The surface this nanobody covers is made of loops, strand segments and part of a helix, and it mixes hydrophobic side chains with acidic ones. It belongs to a nuclear transport factor 2 family protein from Brochothrix thermosphacta, of which the sequence here may be a single domain.

Target: MTIQLPDSVRNYFQASNTYESDILLDCFVEDAIFDDIGTIYTGRVAIKNHLVQENNDLNTHTSILKGVKVKDDYLVTAKVSGDFAGSPINFNFLFTTKNEKISKIKISLVD

Starting nanobody: DVQLVESGGGLVQPGGSLRLSCAASESISISYQMAWYRQGPGEQRELVAVITGDGVTNYADSVKGRFTISRDNAKNMVYLLMSNLRPEDTAVYYCNRLFKGPWGQGTQVTVSS

Backbone model:
Amino acid sequence: MTIQLPDSVRNYFQASNTYESDILLDCFVEDAIFDDIGTIYTGRVAIKNHLVQENNDLNTHTSILKGVKVKDDYLVTAKVSGDFAGSPINFNFLFTTKNEKISKIKISLVD
Amino acid sequence: DVQLVESGGGLVQPGGSLRLSCAASESISISYQMAWYRQGPGEQRELVAVITGDGVTNYADSVKGRFTISRDNAKNMVYLLMSNLRPEDTAVYYCNRLFKGPWGQGTQVTVSS
């Protein structure tokens, strides 16, 4: 399914699945916020480091199921698989963009 | 290292309520995200609810509005209040730190007329 997501959001998922840390870093504004089910990471370097470490530790893969625009944000439902309890699990990723880059991601359980 | 013991399950009619409890063998740090999972007959274990150390909650669509997760850090307890139960909620319910194993024995919830 091709959905009308910003380049930064599409690149986020691509780079996350291929562990391309430079591309992943470039998806975010400098002071971006990553809310990982209530755990907050601030700044794109901290976000990139968390994602790379988690992907390596858990051997994660994320498949987009659906993407919609919600007001000024983008809500992506995706299946995350990996070496963790309860895998695979569907999550909602709520993306906020600024200057065509990601300024915030909030991950939550599917509504 | 941390042992979690689930209890409070049982047989209940559709529309009924149950409160599940999860007792931890040691202090549940405010930094721990705690979760309830369930596994129905022939199904994979699914994440049902998550609560952060400071009380932020998240729920799966299938239970939103009917289930409430809570925690009492002073008592090392996590709870799941289930209301308006349906036959589809029949499962073994497990408590754990989010994304952690190993699993305990769980507590059986059976919703049947």
């Amino acid at each position: 399914m091709t959905i009308q997501l910003p380049d930064s959001v599409r690149n986020y998922f691509q780079a996350s699945n291929t562990y391309e840390s430079d591309i992943l870093l470039d998806c975010f504004v400098e002071d971006a916020i990553f809310d990982d089910i209530g755990t907050i990471y601030t700044g794109r370097v901290a976000i990139k480091n968390h994602l790379v470490q988690e992907n390596n530790d858990l051997n994660t893969h994320t498949s987009i199921l659906k993407g919609v625009k919600v007001k000024d944000d983008y809500l992506v439902t995706a299946k995350v698989s990996g070496d963790f309890a309860g895998s695979p699990i569907n999550f909602n990723f709520l993306f906020t963009t600024k200057n065509e880059k990601i300024s915030k991601i909030k991950i939550s359980l599917v509504d | 290292d941390v042992q979690l013991v689930e209890s409070g399950g049982g047989l209940v009619q559709p529309g009924g309520s149950l409160r599940l409890s999860c007792a931890a063998s040691e202090s549940i740090s405010i930094s721990y995200q705690m979760a309830w999972y369930r596994q129905g007959p022939g199904e994979q274990r699914e994440l049902v609810a998550v609560i952060t150390g400071d009380g932020v909650t998240n729920y799966a669509d299938s239970v939103k509005g009917r289930f409430t997760i809570s925690r009492d850090n002073a008592k090392n307890m996590v709870y799941l209040l289930m209301s308006n139960l349906r036959p589809e909620d029949t499962a073994v319910y497990y408590c754990n730190r989010l994304f952690k194993g190993p699993w305990g024995q769980g507590t059986q919830v059976t919703v049947s007329s």

Every structure and binding outcome here is a prediction drawn from a modelled interface, not a measurement. Positions are numbered sequentially along each chain, not by an antibody scheme. Each trial makes one mutation in the template, the best nanobody so far, which at first has no reliable placement on the target.

Problem: What does F to Y at position 99, in CDR3, do?

Solution: It is predicted to bind worse. The mutation adds a hydroxyl to the ring, but neither version docks convincingly, so contacts cannot explain the loss.

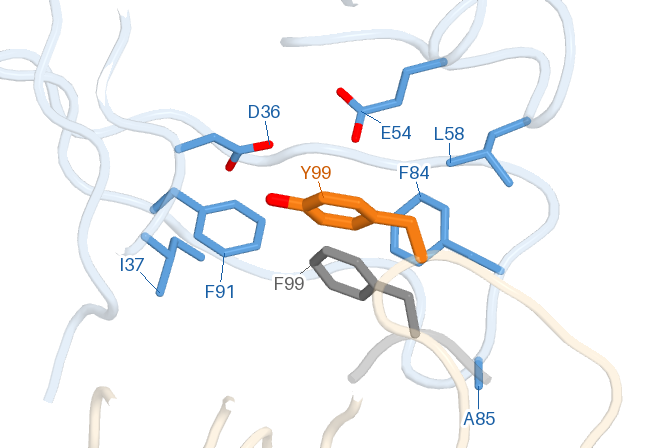
F to Y at position 99 near target F84 and F91, with the old side chain gray, the new one orange and target residues blue. Each close-up shows one of several predicted models, with close polar atoms joined by dashes; some don't hold up in repeat predictions, and the text doesn't count them.

Problem: How does L to M at position 98, also in CDR3, fare?

Solution: The mutation is computed to be unfavorable. Methionine is unbranched and more flexible, but the placement stays uncertain and offers no explanation.

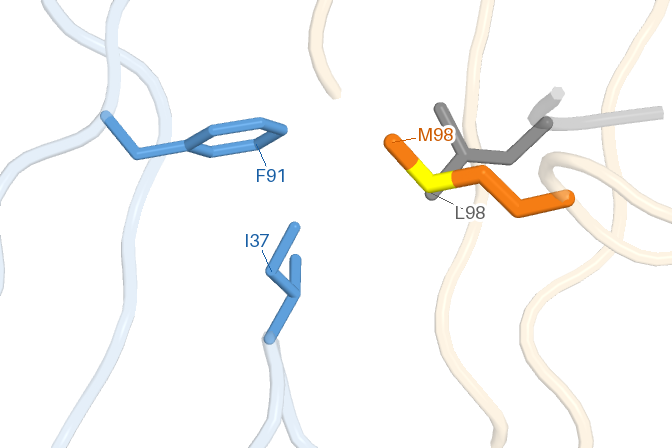
L to M at position 98, with target I37 and F91.

Problem: What about N to I at position 58, in CDR2?

Solution: This is expected to hurt. A polar amide becomes a hydrocarbon, with no dependable contacts to compare.

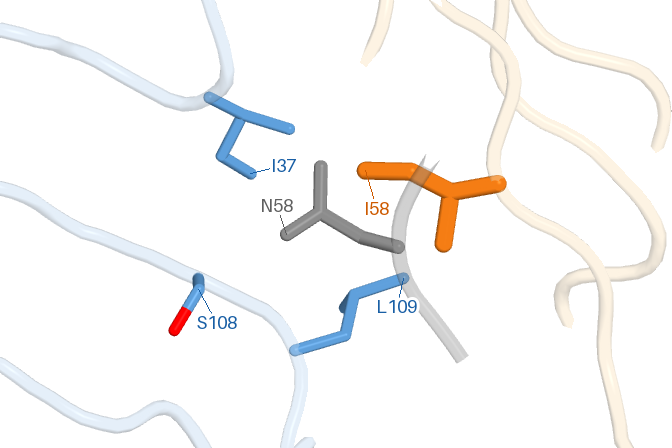
N to I at position 58, with target I37, S108 and L109.

Problem: What follows from F to A at position 99?

Solution: The modelled interface deteriorates. Removing the ring leaves the nanobody still unsettled on the target, and the starting sequence remains the template.

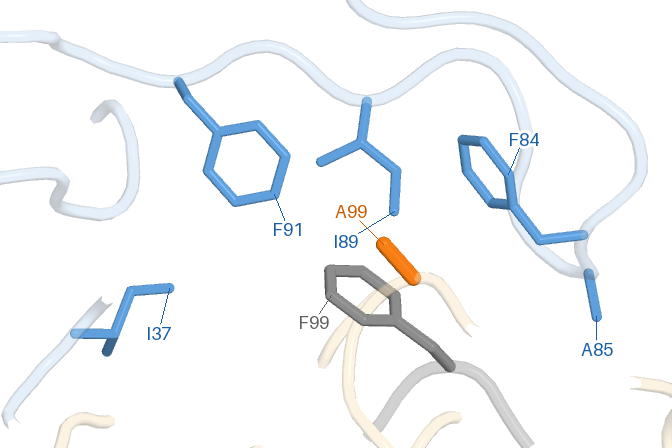
F to A at position 99, with target F84, I89 and F91.

Problem: What does T to S at position 52, in CDR2, change?

Solution: The modelled interface improves, and this becomes the template. A credible pose emerges, with binder S52 resting against target G38 and hydrogen bonding to its backbone. Glycine leaves its backbone accessible, and shedding threonine's methyl may let the hydroxyl approach it.

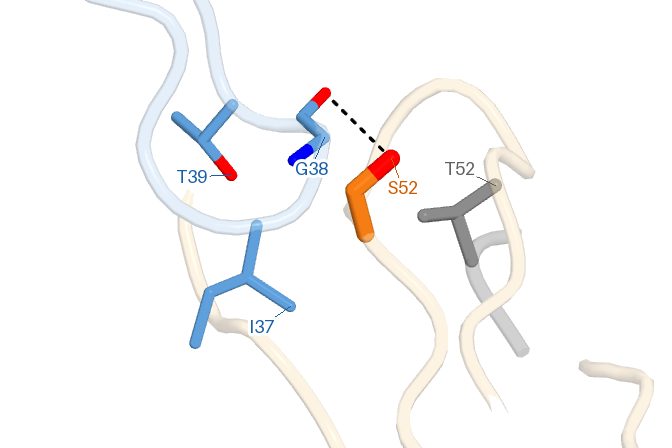
T to S at position 52, with target I37, G38 and T39.

Problem: How does the template respond to L to F at position 98?

Solution: Predicted binding worsens. The leucine only grazes target I37, and with phenylalanine the pose becomes unreliable. Since methionine also fares worse, leucine's compact, branched shape may be what fits.

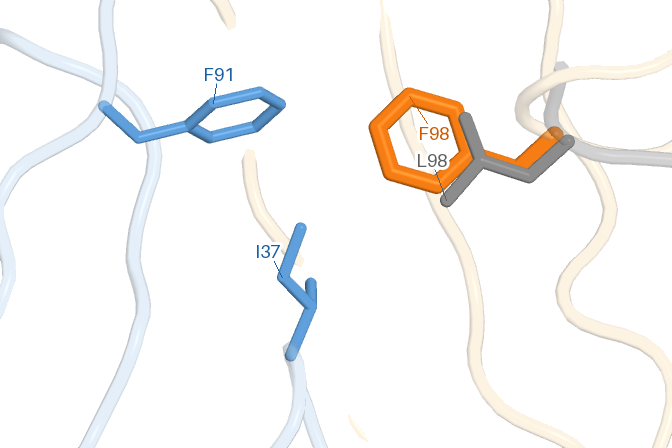
L to F at position 98, with target I37 and F91.

Problem: What comes of V to G at position 50, in CDR2?

Solution: It is expected to hurt. The valine lies against target I37, while the glycine variant has no dependable placement. Removing the side chain probably takes away hydrophobic support.

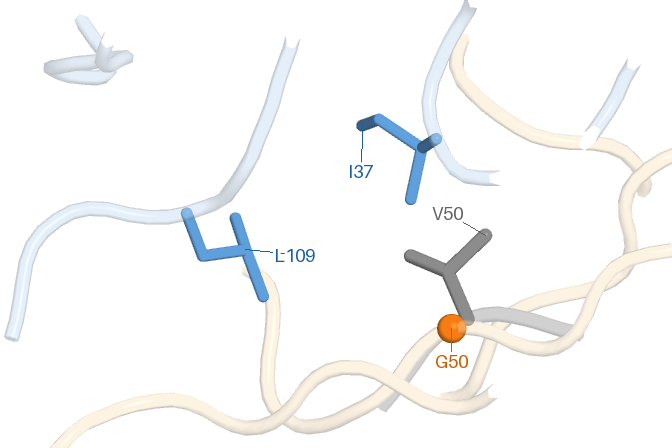
V to G at position 50, with target I37 and L109.

Problem: Where does K to Y at position 100, in CDR3, lead?

Solution: It is computed to be favorable and is carried forward. The lysine makes no lasting contact, whereas tyrosine brushes target L58 and A85. A ring may suit these nonpolar neighbours better than a charged chain, though such light contact is only a partial explanation.

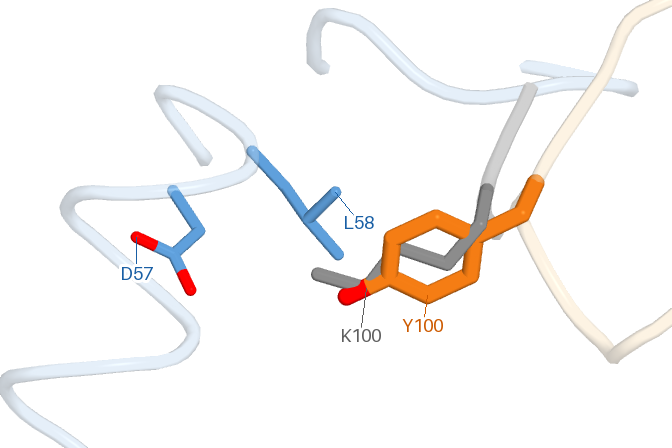
K to Y at position 100, with target D57 and L58.

Problem: What happens with N to R at position 58?

Solution: The nanobody is predicted to bind far worse. The asparagine nestles against target I37, S108 and L109, and arginine leaves no trustworthy pose. Given the earlier loss with isoleucine, this spot may need a side chain that is both small and polar.

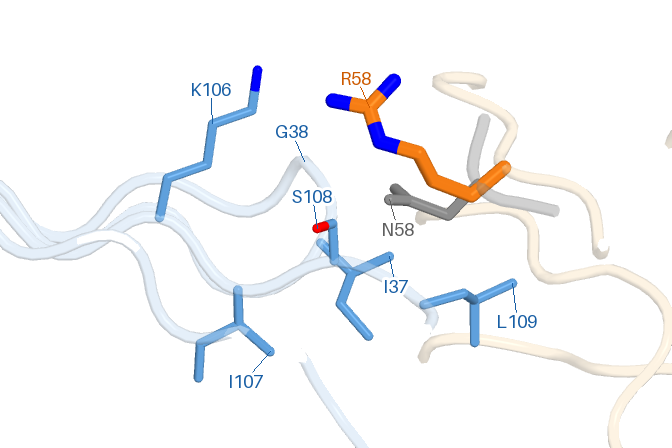
N to R at position 58, with target I37, S108 and L109.

Problem: How does F to M at position 99 compare?

Solution: The modelled interface deteriorates. Phenylalanine sits against target L58, F84, I89 and F91, and its backbone hydrogen bonds to that of target A85. Methionine keeps only the packing with L58 and F84.

In the framework, binder Y37 loses its hydrogen bond to the backbone of target A85 and binder L47 loses touch with target I89, although binder W103 gains contact with target G86. The ring seems to fill this hydrophobic patch and steady the surrounding interface.

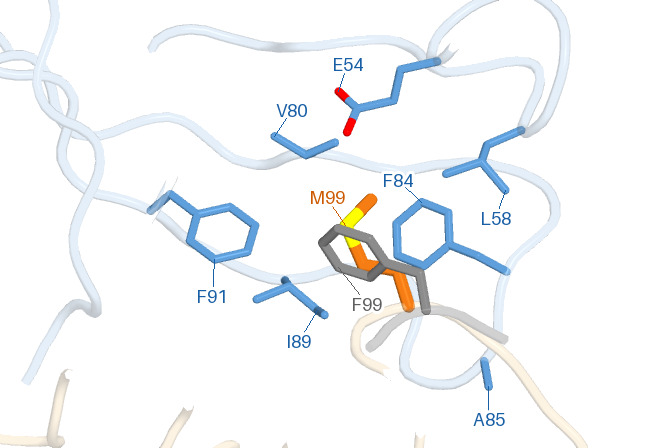
F to M at position 99, with target L58, F84, I89 and F91.

Problem: What is the effect of V to L at position 56, in CDR2?

Solution: It is computed to be strongly unfavorable. Valine rests on target G38, but with leucine the docking becomes uncertain. A longer hydrocarbon may be hard to accommodate against the exposed backbone.

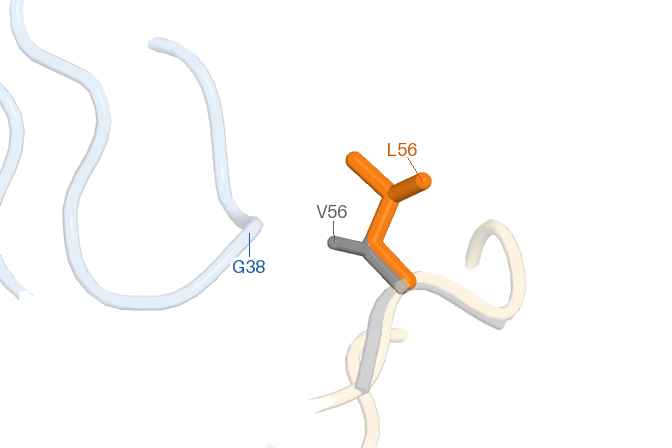
V to L at position 56, with target G38.

Problem: What does V to T at position 50 bring?

Solution: The modelled interface deteriorates sharply. Valine now touches target I37 and L109, and threonine gives no reliable pose. The two have nearly the same shape, so the likely cost is a hydroxyl among nonpolar side chains.

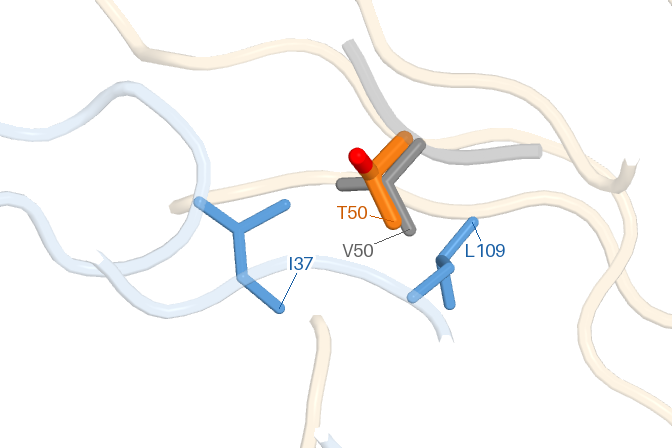
V to T at position 50, with target I37 and L109.

Problem: How does Q to R at position 33, in CDR1, turn out?

Solution: It is predicted to bind better and joins the template. Glutamine hydrogen bonds to target T39 and to the backbone of target D36 and I37. Arginine keeps only the D36 bond of these, but forms salt bridges with target D36 and E54, while binder L98 comes to rest on target I37. Pairing a positive charge with these acids plausibly outweighs the lost bonds.

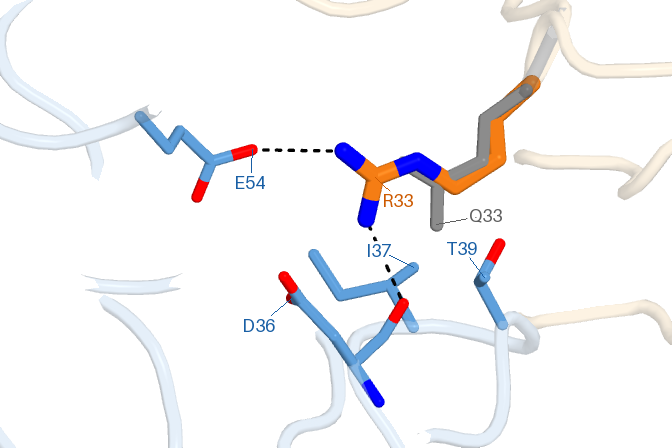
Q to R at position 33, with target D36, I37, T39 and E54.

Problem: What results from V to I at position 50?

Solution: The mutation is expected to hurt. Isoleucine meets target I37 and L109 just as valine does, but binder L98 loses its contact with I37. The extra carbon may disturb the neighbouring fit, which suggests that size matters here along with hydrophobicity.

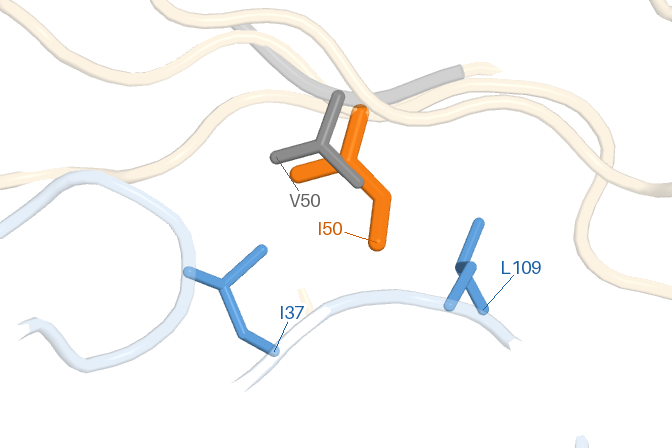
V to I at position 50, with target I37 and L109.

Problem: What about F to I at position 99?

Solution: Predicted binding is much worse. No credible pose remains to replace phenylalanine's hydrophobic packing and backbone bond to target A85. Together with the losses for tyrosine, alanine and methionine, this suggests that the patch prefers a flat ring without a polar tip.

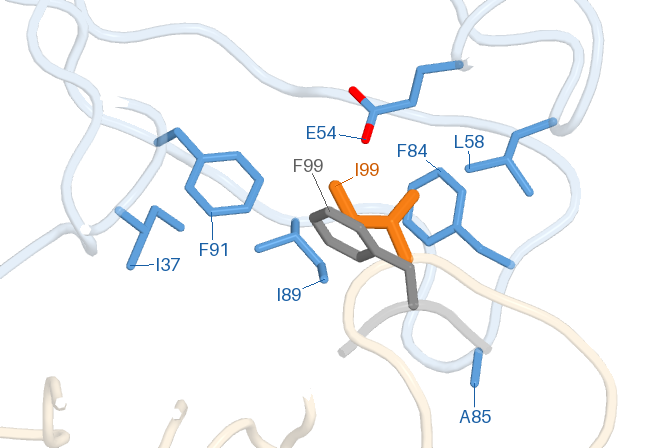
F to I at position 99, with target L58, F84, I89 and F91.

Problem: What does V to N at position 56 do?

Solution: The modelled interface improves, and the mutation is kept. Asparagine preserves valine's contact with target G38 and adds a hydrogen bond to its backbone. Leucine is similar in size but cannot make that bond, so the amide is the likely advantage.

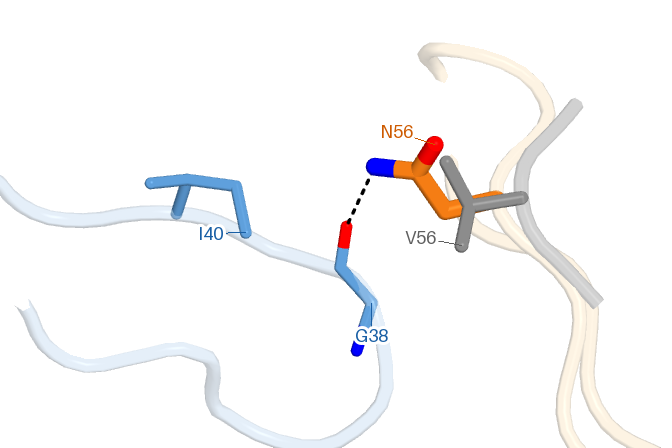
V to N at position 56, with target G38 and I40.

The best design overall combines T to S at position 52, K to Y at position 100, Q to R at position 33 and V to N at position 56. It is predicted to bind far better than the start, though its modelled interface is only moderately certain.

Final nanobody: DVQLVESGGGLVQPGGSLRLSCAASESISISYRMAWYRQGPGEQRELVAVISGDGNTNYADSVKGRFTISRDNAKNMVYLLMSNLRPEDTAVYYCNRLFYGPWGQGTQVTVSS

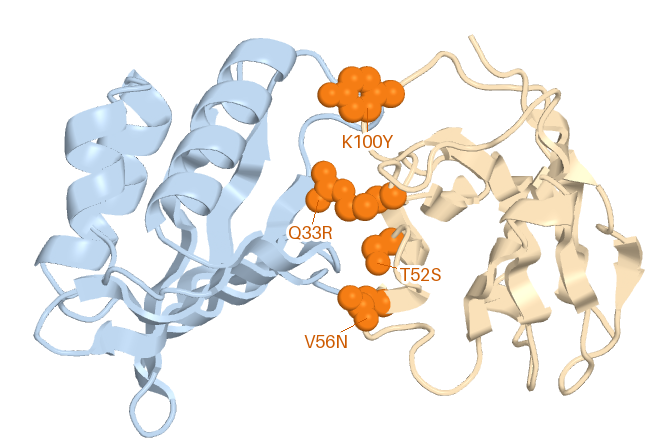
The whole final complex, with the target pale blue, the binder pale orange and side chains that differ from the start as orange spheres.

The predictions favor a binder that matches each part of this surface. Binder F99 carries the hydrophobic contact with target L58, F84, I89 and F91, with binder Y100 also leaning on L58. Around target I37, they favor moderate hydrophobes at binder V50 and L98 and a small amide at binder N58. The backbone of target G38 suits small hydrogen-bonding side chains, binder S52 and N56, while target D36 and E54 suit the positive charge of binder R33.

The framework takes part too: binder L47 meets target I89, F91 and L109, and binder Y37 and W103 engage target A85. Binder D61 lies against the like-charged target D111, a possible liability that no trial tests.

The predictions argue against replacing the phenylalanine at binder position 99, shrinking, enlarging or adding polarity at 50, and using methionine or phenylalanine at 98. They also disfavor isoleucine or arginine at 58 and a longer hydrocarbon at 56.